# Refining an antibody Fv against an Acinetobacter DUF4222 protein

The binder covers a patch of β-strands and adjoining loops on a DUF4222 domain-containing protein from Acinetobacter. Hydrophobic strand residues, including isoleucines and a leucine, lie beside a loop that presents a glutamine and an arginine.

Target sequence: MLEQSEKYDFLIGDVVVLTKQCRNFYSNDLFEIKGKATQRLWSIKSSNHLIIVATNEIRSASVAELQAKRRLTKAEQALAEVS

Starting Fv: VH: QVQLPESGPRLVKPSETLSLTCSVSGESINNDRYWWTWIRQHPGKGLEWIGNINPDGDTYYSPSLKTRLTISIDTSKNQFYLRLNSATAADTAVYYCARESSITYGDIYVYFVMDVWGQGTTVTVSS VL: DIVMTQSPLSLPVTPGEPASISCRSSQSPLDEEGFLSLDWYLQKPGQSPQLLIYLASYRLSGVPDRFSGSGSGTYFTLKISRVEAEDVGVYYCMQESADESTFGQGTKVEIK

Folding the sequences together gives this model.
Amino acid sequence: MLEQSEKYDFLIGDVVVLTKQCRNFYSNDLFEIKGKATQRLWSIKSSNHLIIVATNEIRSASVAELQAKRRLTKAEQALAEVS
Amino acid sequence: QVQLPESGPRLVKPSETLSLTCSVSGESINNDRYWWTWIRQHPGKGLEWIGNINPDGDTYYSPSLKTRLTISIDTSKNQFYLRLNSATAADTAVYYCARESSITYGDIYVYFVMDVWGQGTTVTVSS
Amino acid sequence: DIVMTQSPLSLPVTPGEPASISCRSSQSPLDEEGFLSLDWYLQKPGQSPQLLIYLASYRLSGVPDRFSGSGSGTYFTLKISRVEAEDVGVYYCMQESADESTFGQGTKVEIK
Repeated sequence: MLEQSEKYDFLIGDVVVLTKQCRNFYSNDLFEIKGKATQRLWSIKSSNHLIIVATNEIRSASVAELQAKRRLTKAEQALAEVS
Repeated sequence: QVQLPESGPRLVKPSETLSLTCSVSGESINNDRYWWTWIRQHPGKGLEWIGNINPDGDTYYSPSLKTRLTISIDTSKNQFYLRLNSATAADTAVYYCARESSITYGDIYVYFVMDVWGQGTTVTVSS
Repeated sequence: DIVMTQSPLSLPVTPGEPASISCRSSQSPLDEEGFLSLDWYLQKPGQSPQLLIYLASYRLSGVPDRFSGSGSGTYFTLKISRVEAEDVGVYYCMQESADESTFGQGTKVEIK
């Protein structure tokens, strides 16, 4: 049973990817949570970027994404889950 | 033109629940760029942030009020609500609702501000 | 817990003269410097508060350019280059941290 919540609390060190709500910046990187800037804003870092994003602009990376080391499309995630 | 009228009983008895409604007009409350906020102002004193809610029902509460506080939202009625249990005279205040809008700073992050405020409603907690 | 301390609490001004209001935060909301989470609000007599400045220094659209904000770390300033009669009211600074949002006590600006 997955705990499926868009409002999932994050911890420092959690690995996240950007969601569709992140319209001002595009990246398929895996990001690590570095800290909470405000109640709703997070500092996140990848090898290429250090940015501040809102909670709804990130989600936890899936197992498939951790293995691939990047954000996956819905089709790519669906294929990984079947295999 | 967005408006945020507050409504509810103006007199609340001690130990009862203080309940207010903010009715959003001129736009949909169900917008992922917005949070909806309650603020109060005690007589002769300054502003106190109470808490906020987004359209998905996520909330953040003032630590001093958290144990008595519930903020809820009904997107179908375009309204959000304040409940403050176990009211005391210290809860006497003007209560405002406000819209928090996300704005972009540069290319790489977002910031929230309370850019639209209601007119305020006075609630007195007294016997 | 953030405590926001404004100074002065009362500021009588002469129209046409500059005014300055300070706001001190008991702590920064960021581990690292550079994120200046501080907003300024004005509550005119008989009105609801209105946003003037966000992120310490950015004016909301429609706010006159005689208002400017600055600051770093835990100390922030709102300046009015030439006070007008319509600028009277109570000015509040506000900061959002990881745990809460907190207003200063307010600075009442009035014509002397």

Residues are numbered sequentially along each chain, without an antibody numbering scheme. Every structure and outcome here is computed, and none has been confirmed by experiment. Each candidate is made from, and compared with, the best design so far, called the parent.

## Heavy-chain I108T and Y111W

Both replacements fall in CDR-H3, where heavy-chain I108 rests against target F25 and I51, and heavy-chain Y111 only grazes target L41. The candidate ranks lower and is set aside. It has no reliable predicted pose, so its contacts cannot be read. Either the polar threonine or the bulky tryptophan could be responsible.

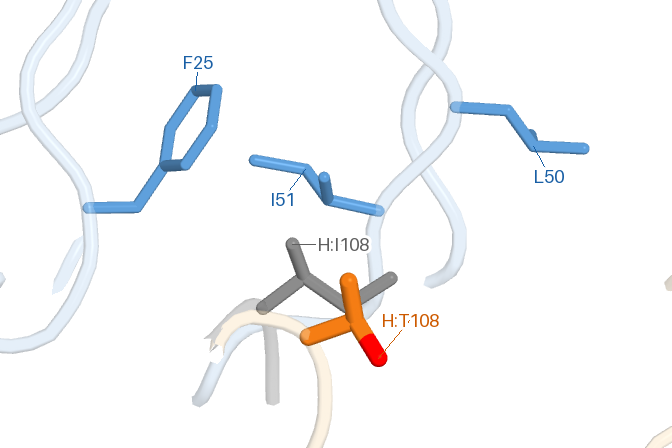
Heavy-chain I108T near target F25, L50 and I51, with the old side chain in gray, the new one in orange and target residues in blue. Throughout, dashed lines are the polar contacts of just the one model drawn; only those that persist from model to model count as bonds in the text.

## Light-chain L30F

Light-chain L30, in CDR-L1, lies against target A37. With phenylalanine here, the Fv is a better predicted binder and becomes the parent. The ring keeps A37 and reaches target S43, although light-chain E96 stops packing against target Q39. The broader side chain probably covers these small strand residues more fully.

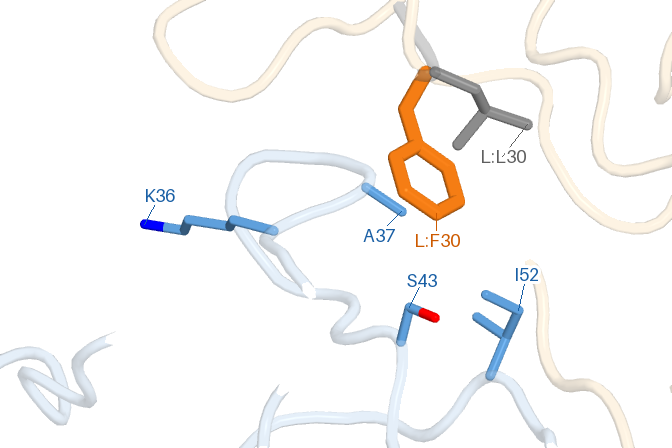
Light-chain L30F with target K36, A37, S43 and I52.

## Heavy-chain E100D

Heavy-chain E100, at the base of CDR-H3, forms a salt bridge with target R40. Shortening it to aspartate is predicted to strengthen binding, and the replacement is kept. The same salt bridge remains, so the contacts alone do not explain the gain. Aspartate may hold the charge in place with less flexibility to give up.

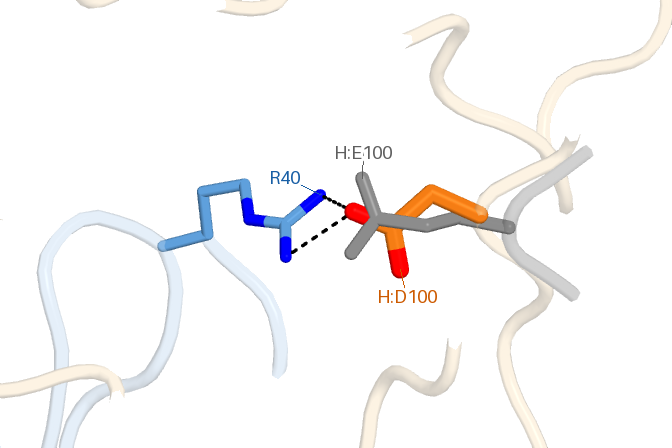
Heavy-chain E100D beside target R40.

## Heavy-chain D32E and light-chain D99Q

Heavy-chain D32 in CDR-H1 pairs with target R23, while light-chain D99 in CDR-L3 hydrogen-bonds through its backbone to target Q39. The candidate ranks about level with the parent, which stays. Both interactions survive, and light-chain E32 gains a hydrogen bond to target S43. Glutamate preserves the charge that R23 pairs with, and a backbone bond can often tolerate a new side chain.

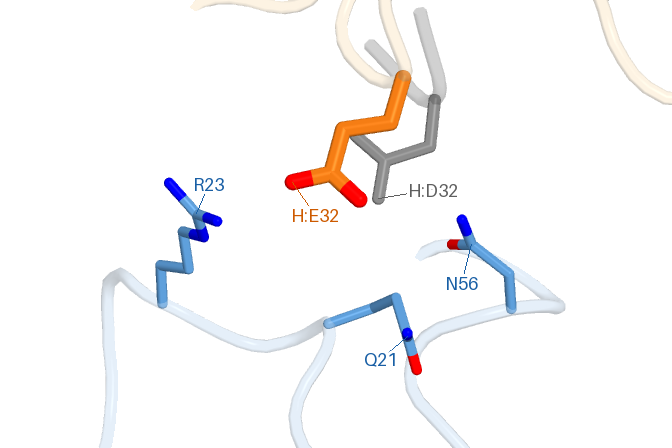
Heavy-chain D32E with target Q21, R23 and N56.

## Heavy-chain Y60N and V110D

Heavy-chain Y60, in CDR-H2, lies against target Q39 and R40 and hydrogen-bonds to the Q39 backbone. Heavy-chain V110, in CDR-H3, only brushes target L41, I52 and E57 in this parent. The pair comes out ahead in the prediction, and both replacements are carried forward.

Heavy-chain N60 retains only the packing on Q39, while heavy-chain D110 settles against target A54, close to the like charge of E57. Nearby contacts shift too. Heavy-chain D107 gains contact with target I51 and a backbone-to-backbone hydrogen bond with I52. Heavy-chain I108 trades target F25 for I52, and heavy-chain Y109 loses its packing on I52 and its bond to the target L50 backbone. A better seating of CDR-H3 along the strand may outweigh the losses, but neither replacement can be credited alone.

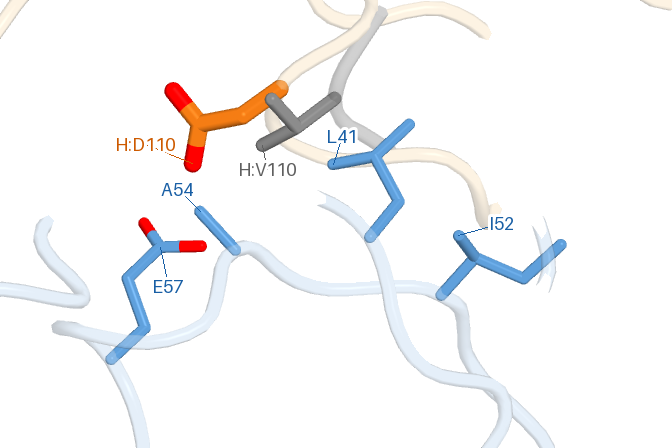
Heavy-chain V110D with target L41, I52, A54 and E57.

## Heavy-chain D107R

Heavy-chain D107 now touches target I51 and bonds to the I52 backbone. Reversing its charge gives a poorer predicted binder, which is dropped. Arginine keeps both interactions and adds packing on I52, while light-chain E96 loses a hydrogen bond to target T38. The local contacts offer no clear cause, and the distant loss may reflect a small shift of the whole Fv.

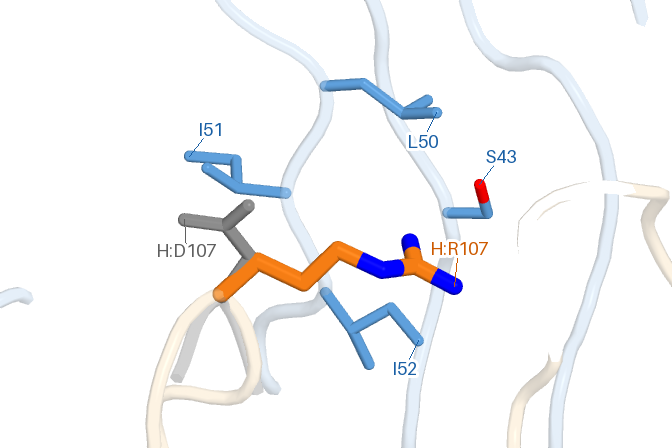
Heavy-chain D107R with target S43, L50, I51 and I52.

## Heavy-chain N60I

Heavy-chain N60 sits against target Q39. Isoleucine in its place is predicted to be harmful, so asparagine stays. The new side chain touches both Q39 and R40, but light-chain E96 and D99 lose their hydrogen bonds to target T38 and Q39, respectively. A branched hydrophobic group may disturb this polar neighborhood, costing more than its added contact provides.

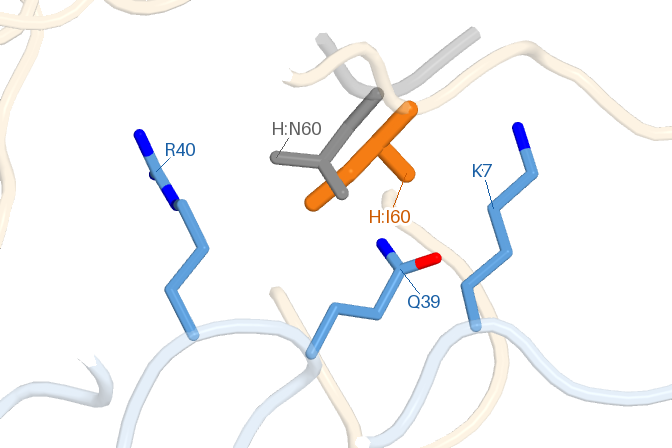
Heavy-chain N60I with target K7, Q39 and R40.

## Heavy-chain D100L and light-chain F30M

Heavy-chain D100 supplies a salt bridge to target R40, and light-chain F30 covers target A37 and S43. Replacing them puts the candidate far behind in the prediction, and it is discarded. No dependable pose emerges. Leucine cannot balance the arginine's charge and methionine lacks the flat ring, so either change, or both, could account for the drop.

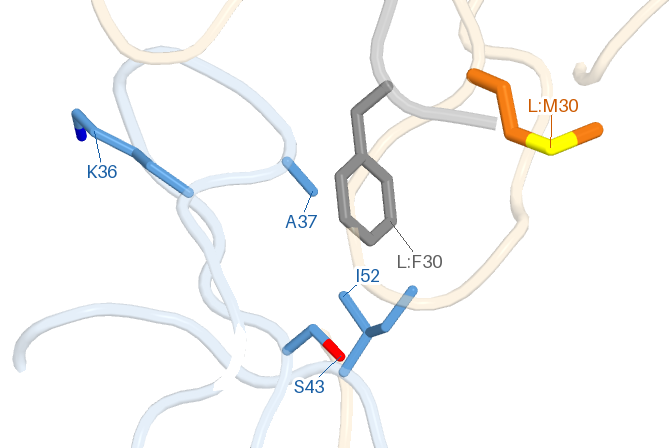
Light-chain F30M, laid onto the parent's pose, with target K36, A37, S43 and I52.

## Heavy-chain F112H

In CDR-H3, heavy-chain F112 lies against target R40. Histidine is predicted to weaken binding greatly, and the parent is retained. The placement of this candidate is too uncertain to assign contacts. A phenyl ring offers arginine a broad nonpolar face and the possibility of a cation–π interaction, which the smaller, more polar imidazole probably reproduces poorly.

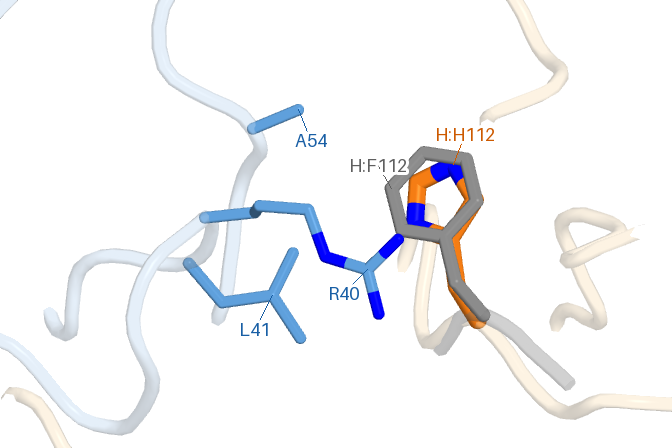
Heavy-chain F112H with target R40, L41 and A54.

## Heavy-chain Y109I

Heavy-chain Y109 contacts target N24, F25, I51 and V53, and its backbone bonds to that of I52. The isoleucine candidate ranks higher and becomes the parent. It keeps all these interactions and adds packing on I52. Heavy-chain D110 also gains a hydrogen bond to the target A54 backbone, and heavy-chain F112 reaches A54. Compact and strand-favoring, isoleucine may let the loop lie closer to this largely hydrophobic surface.

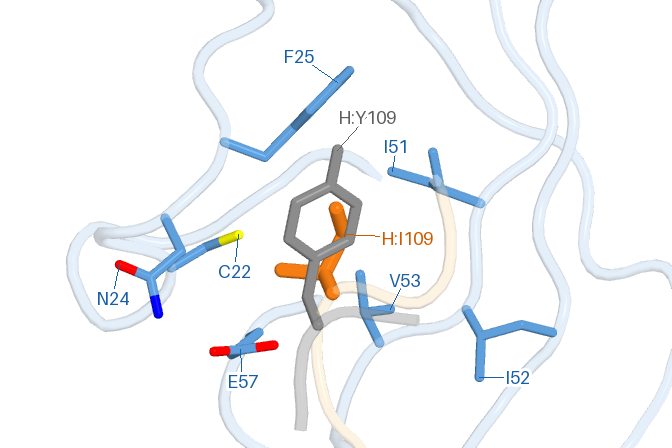
Heavy-chain Y109I with target C22, N24, F25, I51, I52, V53 and E57.

## Heavy-chain D107R alongside I109

In the new parent, heavy-chain D107 still touches target I51 and bonds to the I52 backbone. This time arginine is predicted to be harmless, though it brings no gain and is not adopted. It keeps both interactions and reaches target L50. The earlier penalty therefore seems to depend on the surrounding loop, rather than on a strict need for negative charge.

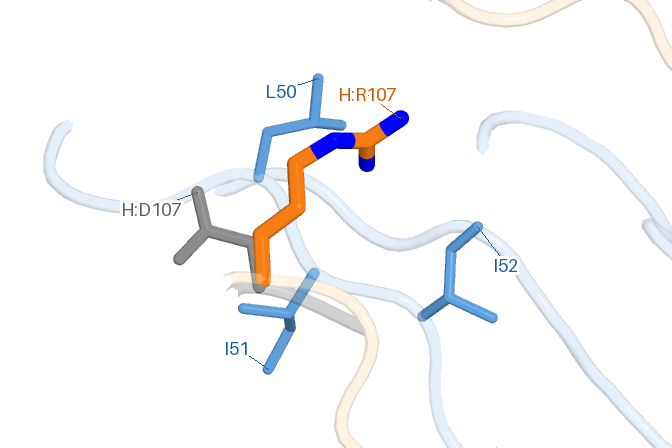
Heavy-chain D107R with target L50, I51 and I52.

## Light-chain E32S

Light-chain E32, in CDR-L1, has no persistent contact with the target in this parent. Serine leaves predicted binding essentially unchanged, and the parent stands. It makes no lasting contact either, which suggests that this side chain contributes little.

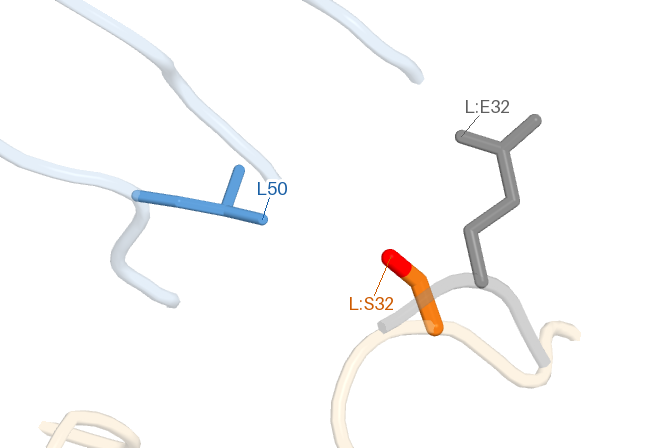
Light-chain E32S near target L50.

## Heavy-chain G106N and light-chain E32S

Neither heavy-chain G106, in CDR-H3, nor light-chain E32 holds a steady contact with the target. Together the replacements come out behind in the prediction and are not kept. The asparagine finds no partner, and the serine merely skims target L50 and I52. Heavy-chain I109 loses target N24, and heavy-chain D110 loses its bond to the A54 backbone. Because E32S alone is neutral, G106N is the likelier cause: glycine may permit a loop shape that asparagine disfavors.

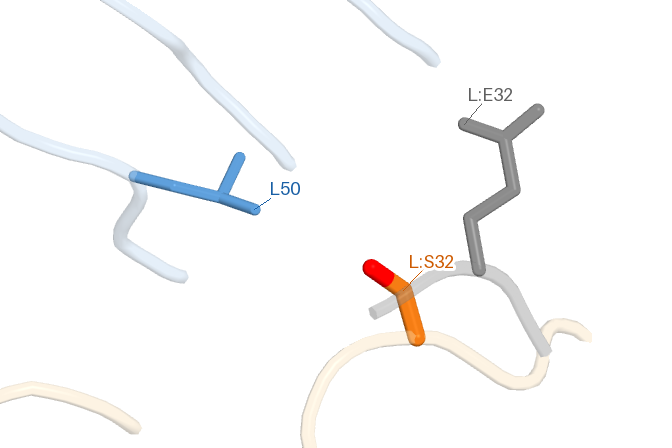
Light-chain E32S, from the paired candidate, near target L50.

## Heavy-chain T104A and light-chain D99E

Heavy-chain T104, in CDR-H3, hydrogen-bonds to target N24. Light-chain D99 bonds to target Y8 and, through its backbone, to Q39. The prediction barely distinguishes the candidate from the parent, which remains in place. Alanine still touches N24 and glutamate retains the backbone bond, but the hydrogen bonds to N24 and Y8 disappear. They may be worth little because water competes for the same groups.

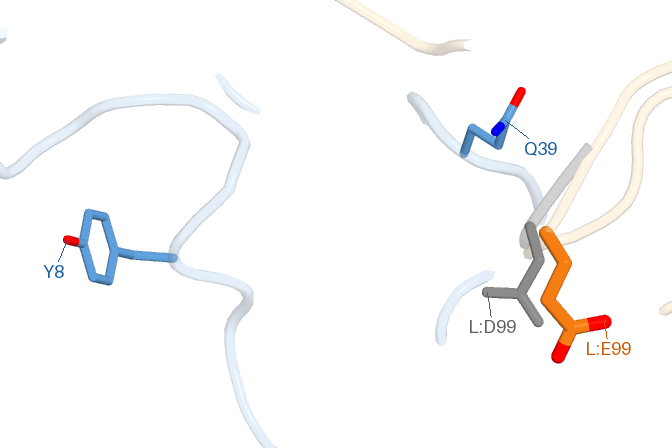
Light-chain D99E, from the paired candidate, with target Y8 and Q39.

## Light-chain D99E

Here only light-chain D99, with its bonds to target Y8 and Q39, is replaced. The candidate ranks about the same, and aspartate stays. Again the Y8 bond goes and the backbone bond to Q39 persists. This suggests that T104A is also near neutral, and that the preceding pair hides no large opposing effects.

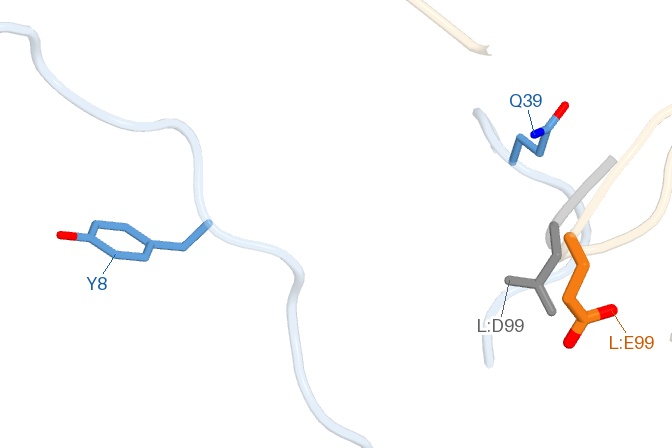
Light-chain D99E with target Y8 and Q39.

## Heavy-chain I108Y

Heavy-chain I108 rests on target I52. Tyrosine makes the Fv a much poorer predicted binder, and the parent is kept. The new residue contacts target F25 and I51 and bonds to the I52 backbone. Meanwhile, heavy-chain D107 loses its I51 contact and its own I52 bond, and heavy-chain I109 loses target N24. The large ring appears to shift the loop out of its previous alignment with the strand.

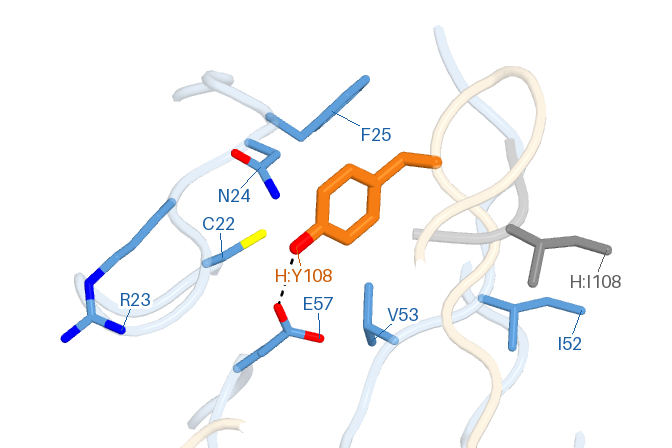
Heavy-chain I108Y with target C22, R23, N24, F25, I52, V53 and E57.

## The resulting design

The best design carries light-chain L30F and heavy-chain Y60N, E100D, Y109I and V110D. It ranks far higher than the starting Fv, and its interface is predicted with confidence.

Final Fv: VH: QVQLPESGPRLVKPSETLSLTCSVSGESINNDRYWWTWIRQHPGKGLEWIGNINPDGDTNYSPSLKTRLTISIDTSKNQFYLRLNSATAADTAVYYCARDSSITYGDIIDYFVMDVWGQGTTVTVSS VL: DIVMTQSPLSLPVTPGEPASISCRSSQSPFDEEGFLSLDWYLQKPGQSPQLLIYLASYRLSGVPDRFSGSGSGTYFTLKISRVEAEDVGVYYCMQESADESTFGQGTKVEIK

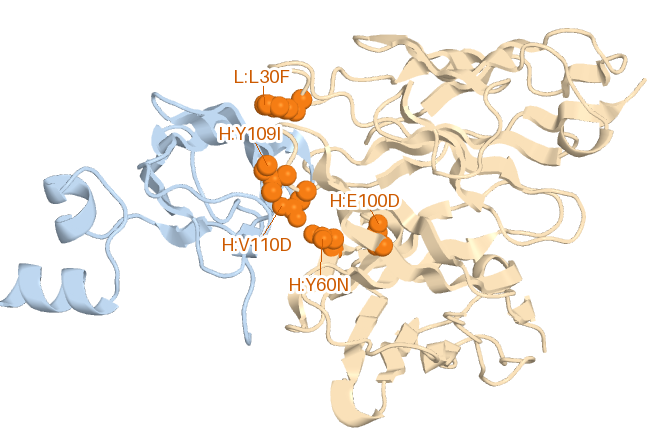
The final complex, with the target in pale blue, the binder in pale orange and side chains that differ from the start as orange spheres.

## What this target wants from a binder

The predictions favor a CDR-H3 that lies along the target strand from I51 to A54, bonding to the I52 backbone through heavy-chain residues 107, 109 and 110. Isoleucine suits heavy-chain 108 and 109 better than tyrosine does, and glycine appears preferable at heavy-chain 106.

Around target R40, they favor a short acid at heavy-chain 100 and phenylalanine at heavy-chain 112, with heavy-chain W35 and light-chain E96 completing the site. Beside target Q39, polar asparagine fares better than isoleucine at heavy-chain 60. Target A37 and S43 suit an aromatic ring at light-chain 30.

Light-chain 32 and 99 and heavy-chain 32 and 104 appear more forgiving. The changes to avoid are those that crowd the CDR-H3 strand pairing, strip R40 of its acidic or phenyl partners, or disturb the light-chain hydrogen bonds to target T38 and Q39.